# Nanobody variants against a Pseudomonas RelE/ParE family toxin

Target sequence: MRQLLFSAHARDDLQQIAKYIARDNPGRARSFVGELRTQCSRLITQPLLGMSRDDYAKGVRMITHGRYLIFYSVVANDVHIERVLHSARDIGRLFESSSVDH

Starting nanobody sequence: QVQLVESGGGLVQPGGSLRLSCAASGFTISNAIMTWVRQAPGKGPEWIADIQNNGKINRDDSTKGRFTISRDNAKNTLYLQMTSLKPEDTALYYCTAVVDDPDDYYIAEFYRGPGTQVTVSS

Backbone model:
């Protein structure tokens, strides 16, 4: 059975995004994290939708939602969400400091 | 326990209309991403449209003016209204669901139905 799975780092990424937004707007924090999660879920149906980003890590693909980048990989028939990061952050450094785990 | 069962396919003449149904059980469709996909013999799957849990609809441009996705949450049923059918629409049409795992917010599962055949021929 094909699954969508969030890595430990991606779960933490979403929690930190929610915390950051909720300081000023708790309702928007919930709705926006829901939007991010929904975009991740669409990848199960279209796993090759994202652009290949092997430059960050082998086998990694990326889609965008608003100012956020969603990094994922396809392993067997499963979709693994690796990171969810704001585009203004140093993406290369964040990948270097947190290797993609399966 | 999750089931998706499509119906409403059949033989139709060019220019005709069909309404496909996808009856879901084992989950609530308003909590899932529901999708219509078609596959002609010897070809890969072709995504048509989805409706997200918040009601937002996304549609493929090539069928956008002729095919309309909808759902009836009370009947737990997804629909595809097809009009102005062409021979190139001949395919197996099936629905899919992405359903959150009831025990882990960070896991979701993919299901697909067996499909209903649509044949457009004079």
């Amino acid at each position: 059975m094909r699954q969508l799975l969030f890595s430990a780092h991606a779960r933490d990424d979403l929690q930190q995004i929610a915390k950051y937004i909720a300081r000023d707007n708790p309702g928007r924090a919930r709705s926006f994290v829901g939007e991010l999660r929904t975009q991740c879920s669409r990848l199960i149906t279209q796993p090759l939708l994202g652009m290949s980003r092997d430059d960050y890590a082998k086998g990694v693909r990326m889609i965008t939602h608003g100012r956020y980048l969603i990094f994922y990989s396809v392993v067997a028939n499963d979709v693994h969400i690796e990171r969810v990061l704001h585009s203004a952050r140093d993406i290369g450094r964040l990948f270097e400091s947190s290797s993609v785990d399966h | 326990q999750v089931q998706l069962v499509e119906s409403g396919g059949g033989l139709v003449q060019p220019g005709g209309s069909l309404r496909l149904s996808c009856a879901a059980s084992g989950f609530t469709i308003s909590n899932a991403i529901m999708t219509w996909v078609r596959q002609a013999p010897g070809k890969g799957p072709e995504w048509i449209a989805d409706i997200q849990n918040n009601g937002k609809i996304n549609r493929d441009d090539s069928t956008k003016g002729r095919f309309t996705i909808s759902r009836d949450n009370a009947k737990n049923t997804l629909y595809l209204q097809m009009t102005s059918l062409k021979p190139e629409d001949t395919a197996l049409y099936y629905c899919t669901a992405v359903v959150d795992d009831p025990d882990d917010y960070y896991i979701a599962e993919f299901y697909r139905g067996p499909g209903t055949q649509v044949t457009v021929s004079s």

The target was a RelE/ParE family toxin from a Pseudomonas type II toxin-antitoxin system. The site comprised its N-terminal residues M1 and R2, the strand from Q3 to F6, helical surfaces around R11 and from R37 to T45, and the loop residue Q46. The nanobody's CDR3 ran along the strand, while CDR1 and CDR2 faced the second of these helical surfaces.

All structures and binding changes were computational predictions, and none was measured. Residues are numbered sequentially along each chain, without an antibody numbering scheme. Each candidate was made from, and compared with, the best design up to that point, called the parent.

## Candidate 1: V98Y

V98Y, in CDR3, was predicted to bind far more weakly than the starting design. The valine had rested against target I44, whereas the tyrosine variant could not be placed reliably on the toxin. A large aromatic ring may have been too bulky for a spot occupied by a compact aliphatic side chain. Valine was kept.

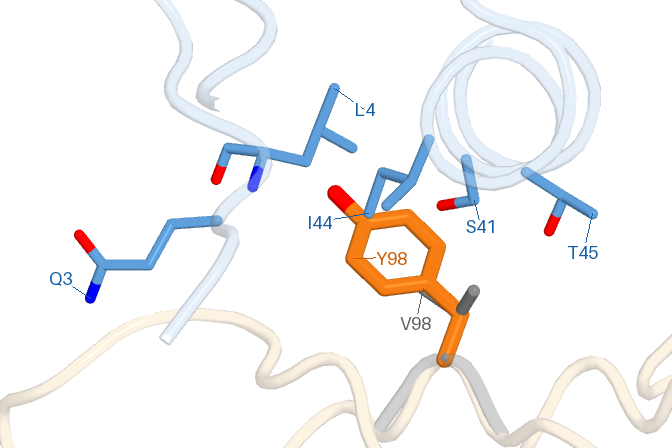
V98Y overlaid on the parent's pose near target S41, I44 and T45, with the old side chain gray, the new one orange and target residues blue. Only one of the repeated predictions is pictured each time, with dashes for its possible hydrogen bonds; the text counts only contacts that most of the models share.

## Candidate 2: A108G

The CDR3 mutation A108G came out far behind in the prediction. Alanine had formed a backbone hydrogen bond with target L4 and packed against that residue, but the variant gave no dependable complex. Glycine lacks the methyl group and makes the backbone more flexible, either of which could have weakened pairing with the target strand. The parent was retained.

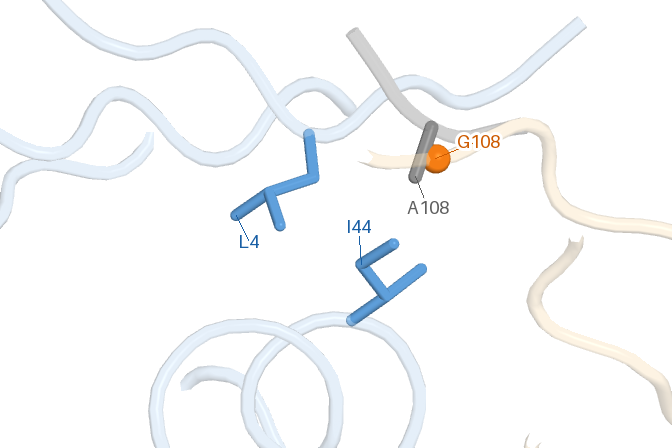
A108G superimposed on the parent's pose, with target L4 and I44.

## Candidate 3: D50W

D50W, in CDR2, was predicted to diminish binding and was dropped. The aspartate had made a salt bridge with target R42. The variant's binding mode was uncertain, but tryptophan carries no charge to pair with an arginine, so loss of that bridge was a plausible cause.

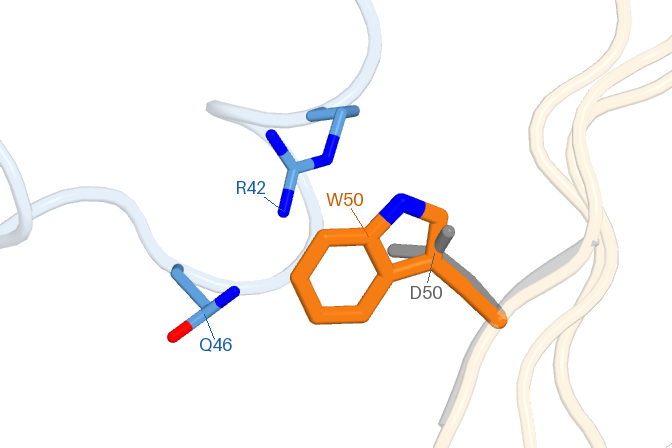
D50W laid onto the parent's pose beside target R42 and Q46.

## Candidate 4: D104Y

The prediction rated D104Y, in CDR3, as highly damaging. In the parent, D104 formed a salt bridge with R11 on a target helix. Tyrosine removed the negative charge and added a bulky ring, and with no trustworthy model of the complex, these effects could not be separated. The mutation was not kept.

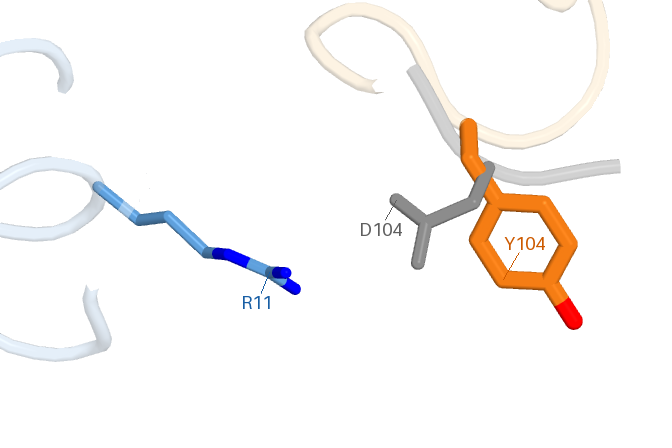
D104Y overlaid on the parent's pose next to target R11.

## Candidate 5: D104Q

D104Q, at the same position, was predicted to bind much more weakly and was also discarded. Glutamine can form hydrogen bonds but cannot replace the salt bridge to target R11, and this variant had no well-defined pose. Since two quite different neutral residues both fared poorly, this parent probably depended on the charge or short reach of aspartate.

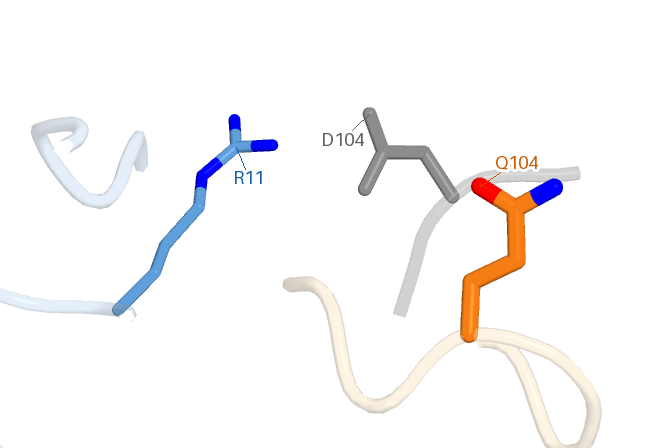
D104Q superimposed on the parent's pose, with target R11.

## Candidate 6: Y111A

Y111A, at the end of CDR3, was predicted to diminish binding sharply. The tyrosine had lain against target M1, and the alanine variant could not be positioned with confidence. An aromatic ring offers methionine a broad packing surface that a methyl group probably could not replace. Y111 stayed.

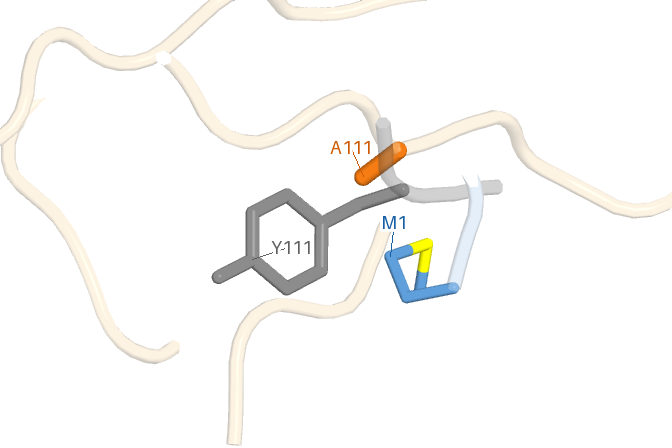
Y111A shown with target M1.

## Candidate 7: D100E

With D100E in CDR3, the design came out behind in the prediction. D100 had formed a salt bridge with target R37, and the variant's model was too uncertain to show whether glutamate did likewise. Because the charge was unchanged, the result suggested that side-chain length mattered, perhaps in positioning the carboxylate or shaping the loop. Aspartate was retained.

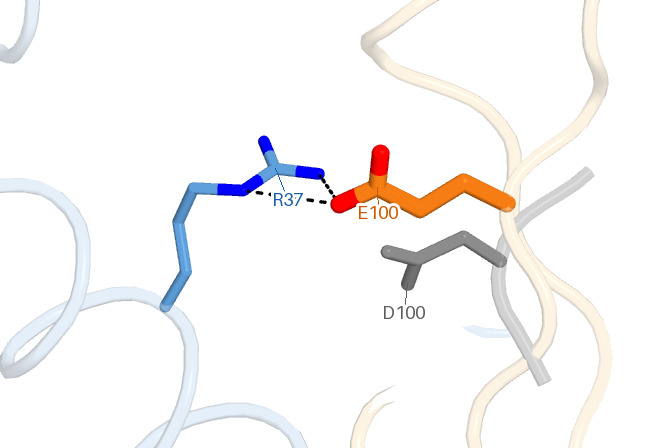
D100E beside target R37.

## Candidate 8: A108N

A108N was predicted to be severely damaging and was set aside. The parent's alanine lay against target L4, with their backbones hydrogen bonded, but no reliable arrangement emerged for asparagine. Its polar amide may have been poorly suited to this largely hydrophobic spot, where it would have to give up contact with water.

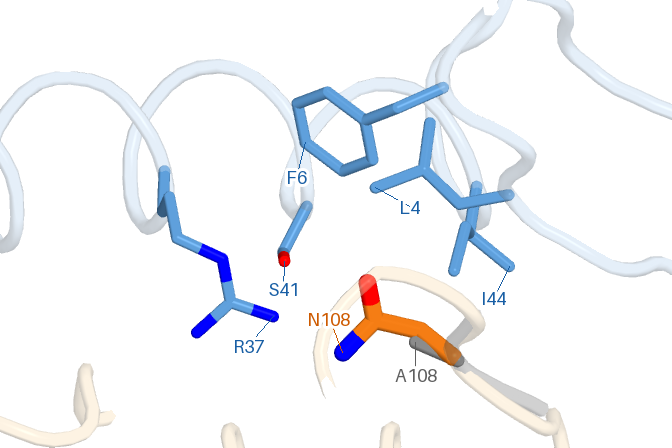
A108N among target L4, F6, R37, S41 and I44.

## Candidate 9: T96I

T96I, at the base of CDR3, was predicted to bind more weakly. The threonine had only grazed target T45, and the variant's placement was unresolved, so the contacts did not explain the loss. An indirect effect on the loop's conformation was possible. The parent remained unchanged.

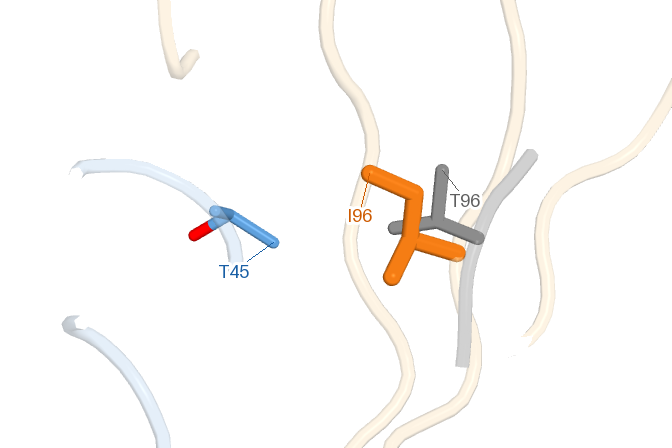
T96I shown with target T45.

## Candidate 10: N58L

The CDR2 mutation N58L was predicted to be tolerated, leaving binding about the same. Asparagine had made only marginal contact with target R42, whereas leucine packed against it. Arginine's aliphatic stem can accept a hydrophobic neighbor, but the added contact brought no evident benefit, and N58L was not carried forward.

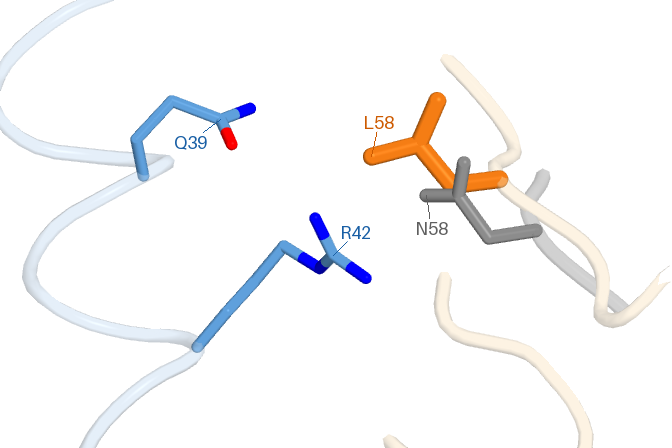
N58L near target Q39 and R42.

## Candidate 11: A108V

A108V fell behind the parent in the prediction. It was unclear whether the alanine's backbone bond and packing with target L4 survived, because the variant lacked a convincing pose. The setback was smaller than with asparagine or glycine, consistent with a preference for a nonpolar side chain, although the contacts did not reveal why valine trailed alanine. A108 was kept.

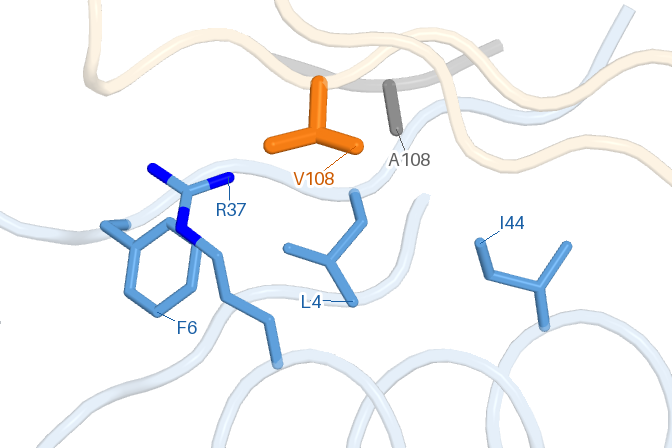
A108V with target L4, F6, R37 and I44.

## Candidate 12: F110E

F110E, in CDR3, was predicted to boost binding. Phenylalanine had made a backbone hydrogen bond with target R2 and packed against R2 and I44. Glutamate preserved these interactions and added a salt bridge to R2. Its methylene groups apparently supplied enough packing, while the carboxylate complemented a positive charge that the ring could not neutralize. This candidate became the parent.

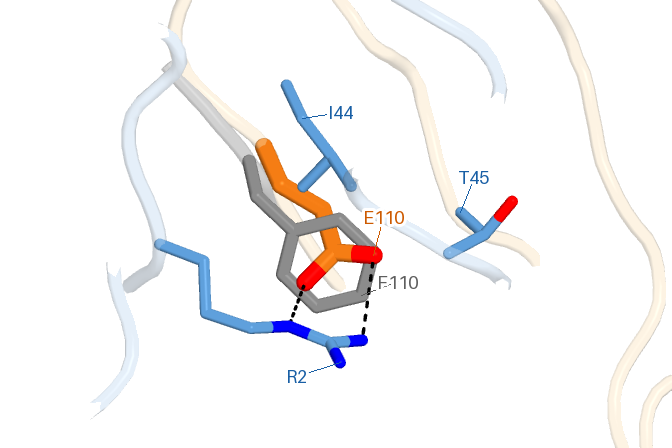
F110E beside target R2, I44 and T45.

## Candidate 13: Y106R

Y106R, in CDR3, came out far behind the new parent in the prediction. Tyrosine had packed against target F6 and R11 while its backbone hydrogen bonded to that of F6. The arginine variant yielded no credible complex. Losing the ring and bringing a positive charge close to R11 may both have contributed. Tyrosine was retained.

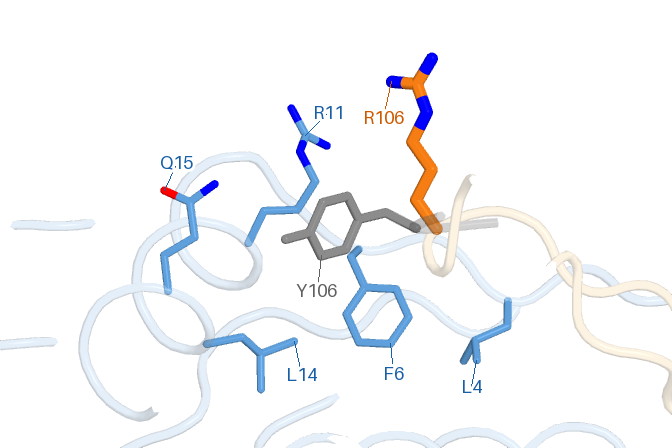
Y106R among target L4, F6, R11, L14 and Q15.

## Candidate 14: E109R

The CDR3 variant E109R was predicted to bind more tightly. Glutamate had packed against target M1 and Q3 and hydrogen bonded to Q3. Arginine kept the M1 contact and a hydrogen bond to Q3 but no longer packed against Q3. The glutamine amide can both donate and accept hydrogen bonds, which may be why either charge fitted, but the contacts did not account for the gain. E109R joined F110E in the parent.

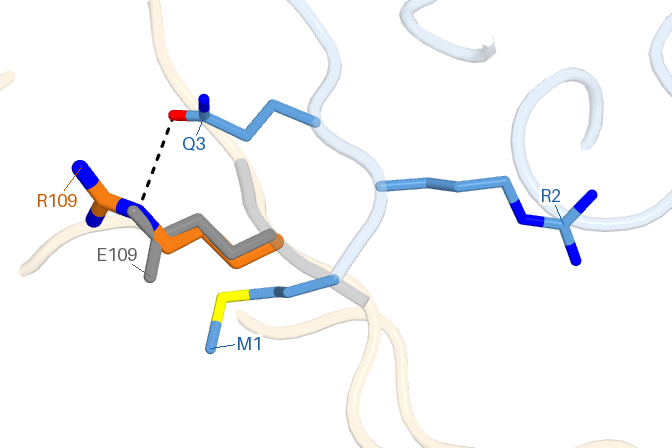
E109R with target M1, R2 and Q3.

## Candidate 15: A108I

A108I came out roughly level with the parent in the prediction. Isoleucine kept the backbone bond and packing with target L4 and also reached F6, S41 and I44. Elsewhere, binder Y106 gained a hydrogen bond to target Q15, while binder I33, T35 and R109 lost their packing against target T38, T45 and M1, respectively.

These gains and losses may have offset each other. There was evidently room for a larger hydrophobic residue, though the change of parent prevented a direct comparison with valine. The mutation was not adopted.

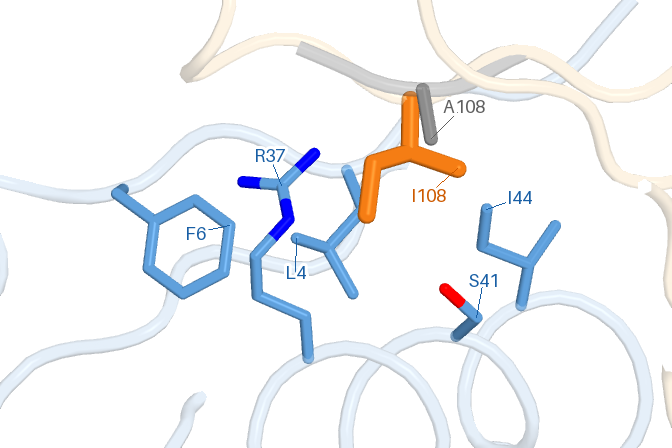
A108I among target L4, F6, R37, S41 and I44.

## Candidate 16: A108G

A108G, now made in the parent carrying E109R and F110E, was predicted to diminish binding. Glycine maintained the backbone bond to target L4 but lost the packing against it, which supported a role for the alanine methyl group. A salt bridge between binder D104 and target R11, absent from this parent, reappeared but apparently did not compensate. Alanine stayed.

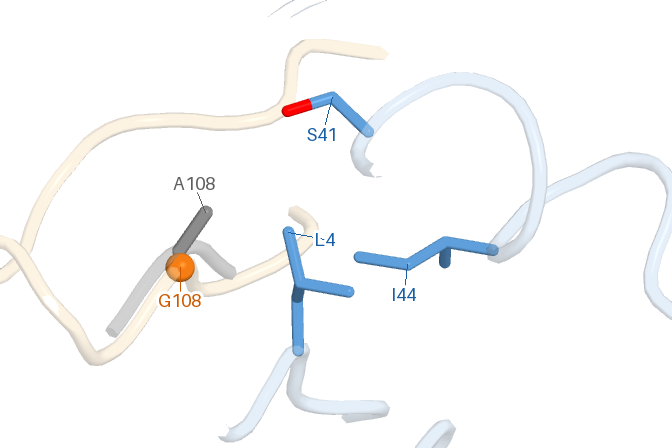
A108G near target L4, S41 and I44.

## Candidate 17: I33L

I33L, in CDR1, was predicted to be advantageous. Isoleucine had contacted target T38, S41 and R42, whereas leucine packed against S41 and R42 only. Binder Y106 also gained a hydrogen bond to target Q15. Moving the side-chain branch away from the backbone may have let the nanobody settle more favorably against the helix. The mutation was carried forward.

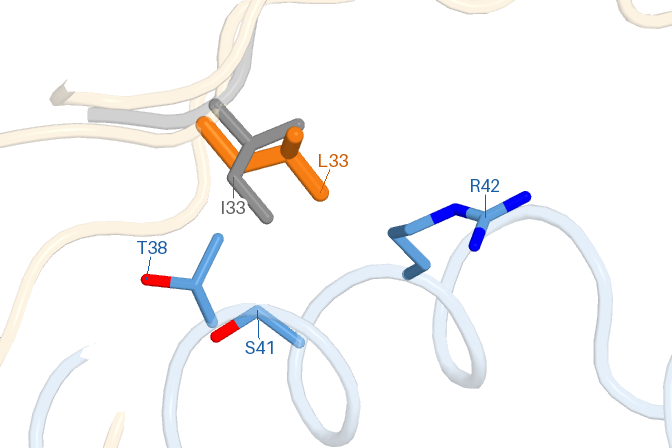
I33L beside target T38, S41 and R42.

## Candidate 18: D50W

Made in the updated parent, D50W was predicted to bind far more weakly. Tryptophan packed against target R42 in place of the salt bridge. Hydrogen bonds from binder Q52 to target Q39 and from binder N53 to target T38 disappeared, as did the packing of binder E110 against target R2. The bulky ring thus seemed to disturb the wider interface as well as remove a charge pair. D50 was kept.

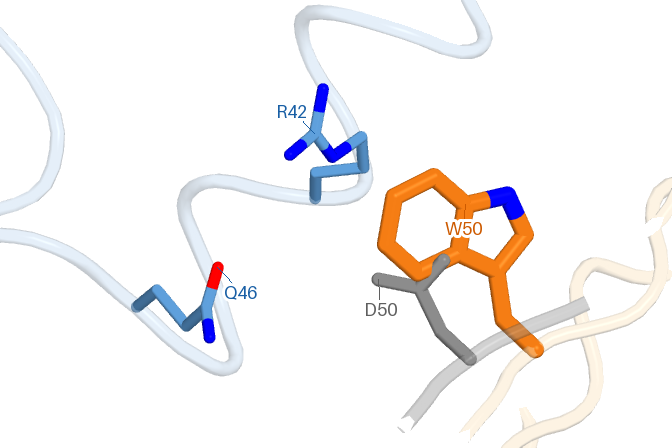
D50W with target R42 and Q46.

## Candidate 19: I107P

The CDR3 mutation I107P was predicted to be strongly damaging and was rejected. Isoleucine had packed against target L5, between binder residues 106 and 108, whose backbones paired with the target strand. No reliable pose was obtained for the variant. Proline restricts backbone geometry and lacks an amide hydrogen, so it probably distorted this extended segment.

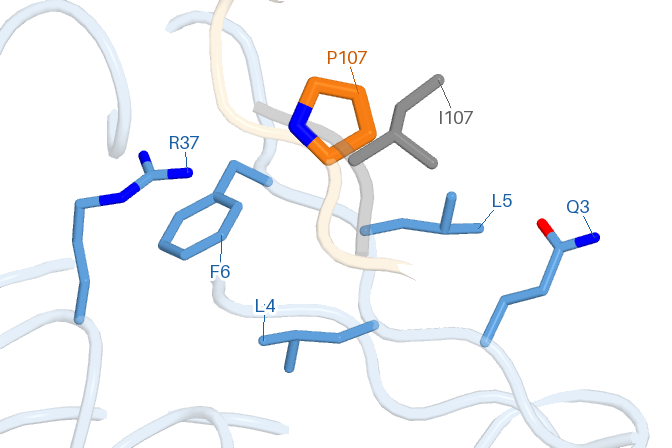
I107P near target Q3, L4, L5, F6 and R37.

## Final design

The best design was candidate 17, which carried I33L, E109R and F110E. It was predicted to bind far more tightly than the starting nanobody, and its interface was modelled with confidence.

Final nanobody sequence: QVQLVESGGGLVQPGGSLRLSCAASGFTISNALMTWVRQAPGKGPEWIADIQNNGKINRDDSTKGRFTISRDNAKNTLYLQMTSLKPEDTALYYCTAVVDDPDDYYIAREYRGPGTQVTVSS

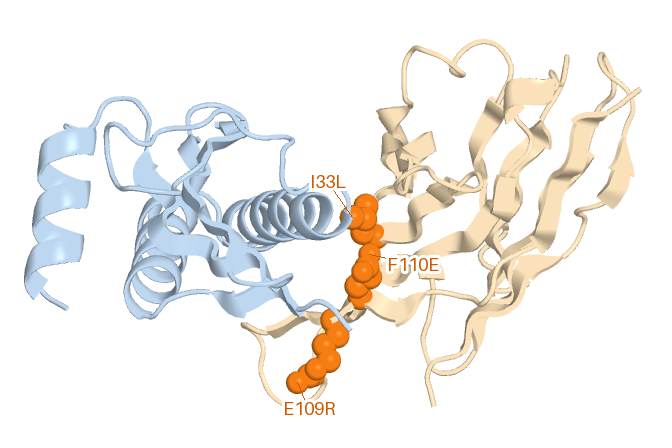
The whole final complex, with the target pale blue, the binder pale orange and the side chains that differ from the start as orange spheres.

## What the target wants from a binder

The predictions favored an extended CDR3 in which binder residues 106, 108 and 110 paired through their backbones with target F6, L4 and R2. Along it, the preferred side chains were tyrosine at 106 against target F6 and R11, isoleucine at 107 against L5, arginine at 109 beside Q3, and tyrosine at 111 against M1. Position 108 suited alanine and, in a later parent, isoleucine about equally.

Acidic residues were favored opposite several target arginines: binder D50 with R42, D100 with R37 and E110 with R2. Binder D104 mattered in the starting design, although its bridge to target R11 was absent from the final model. Against the target helix, the predictions preferred aliphatic residues, with leucine at 33 on S41 and R42 and valine at 98 on S41 and I44.

The predictions argued against replacing the aspartates at 50 and 104 with neutral residues, lengthening the one at 100, or removing the rings at 106 and 111. They also disfavored isoleucine at 96, tyrosine at 98, proline at 107, and glycine, asparagine or valine at 108. Extra packing alone, as at 58 and 108, brought no predicted gain.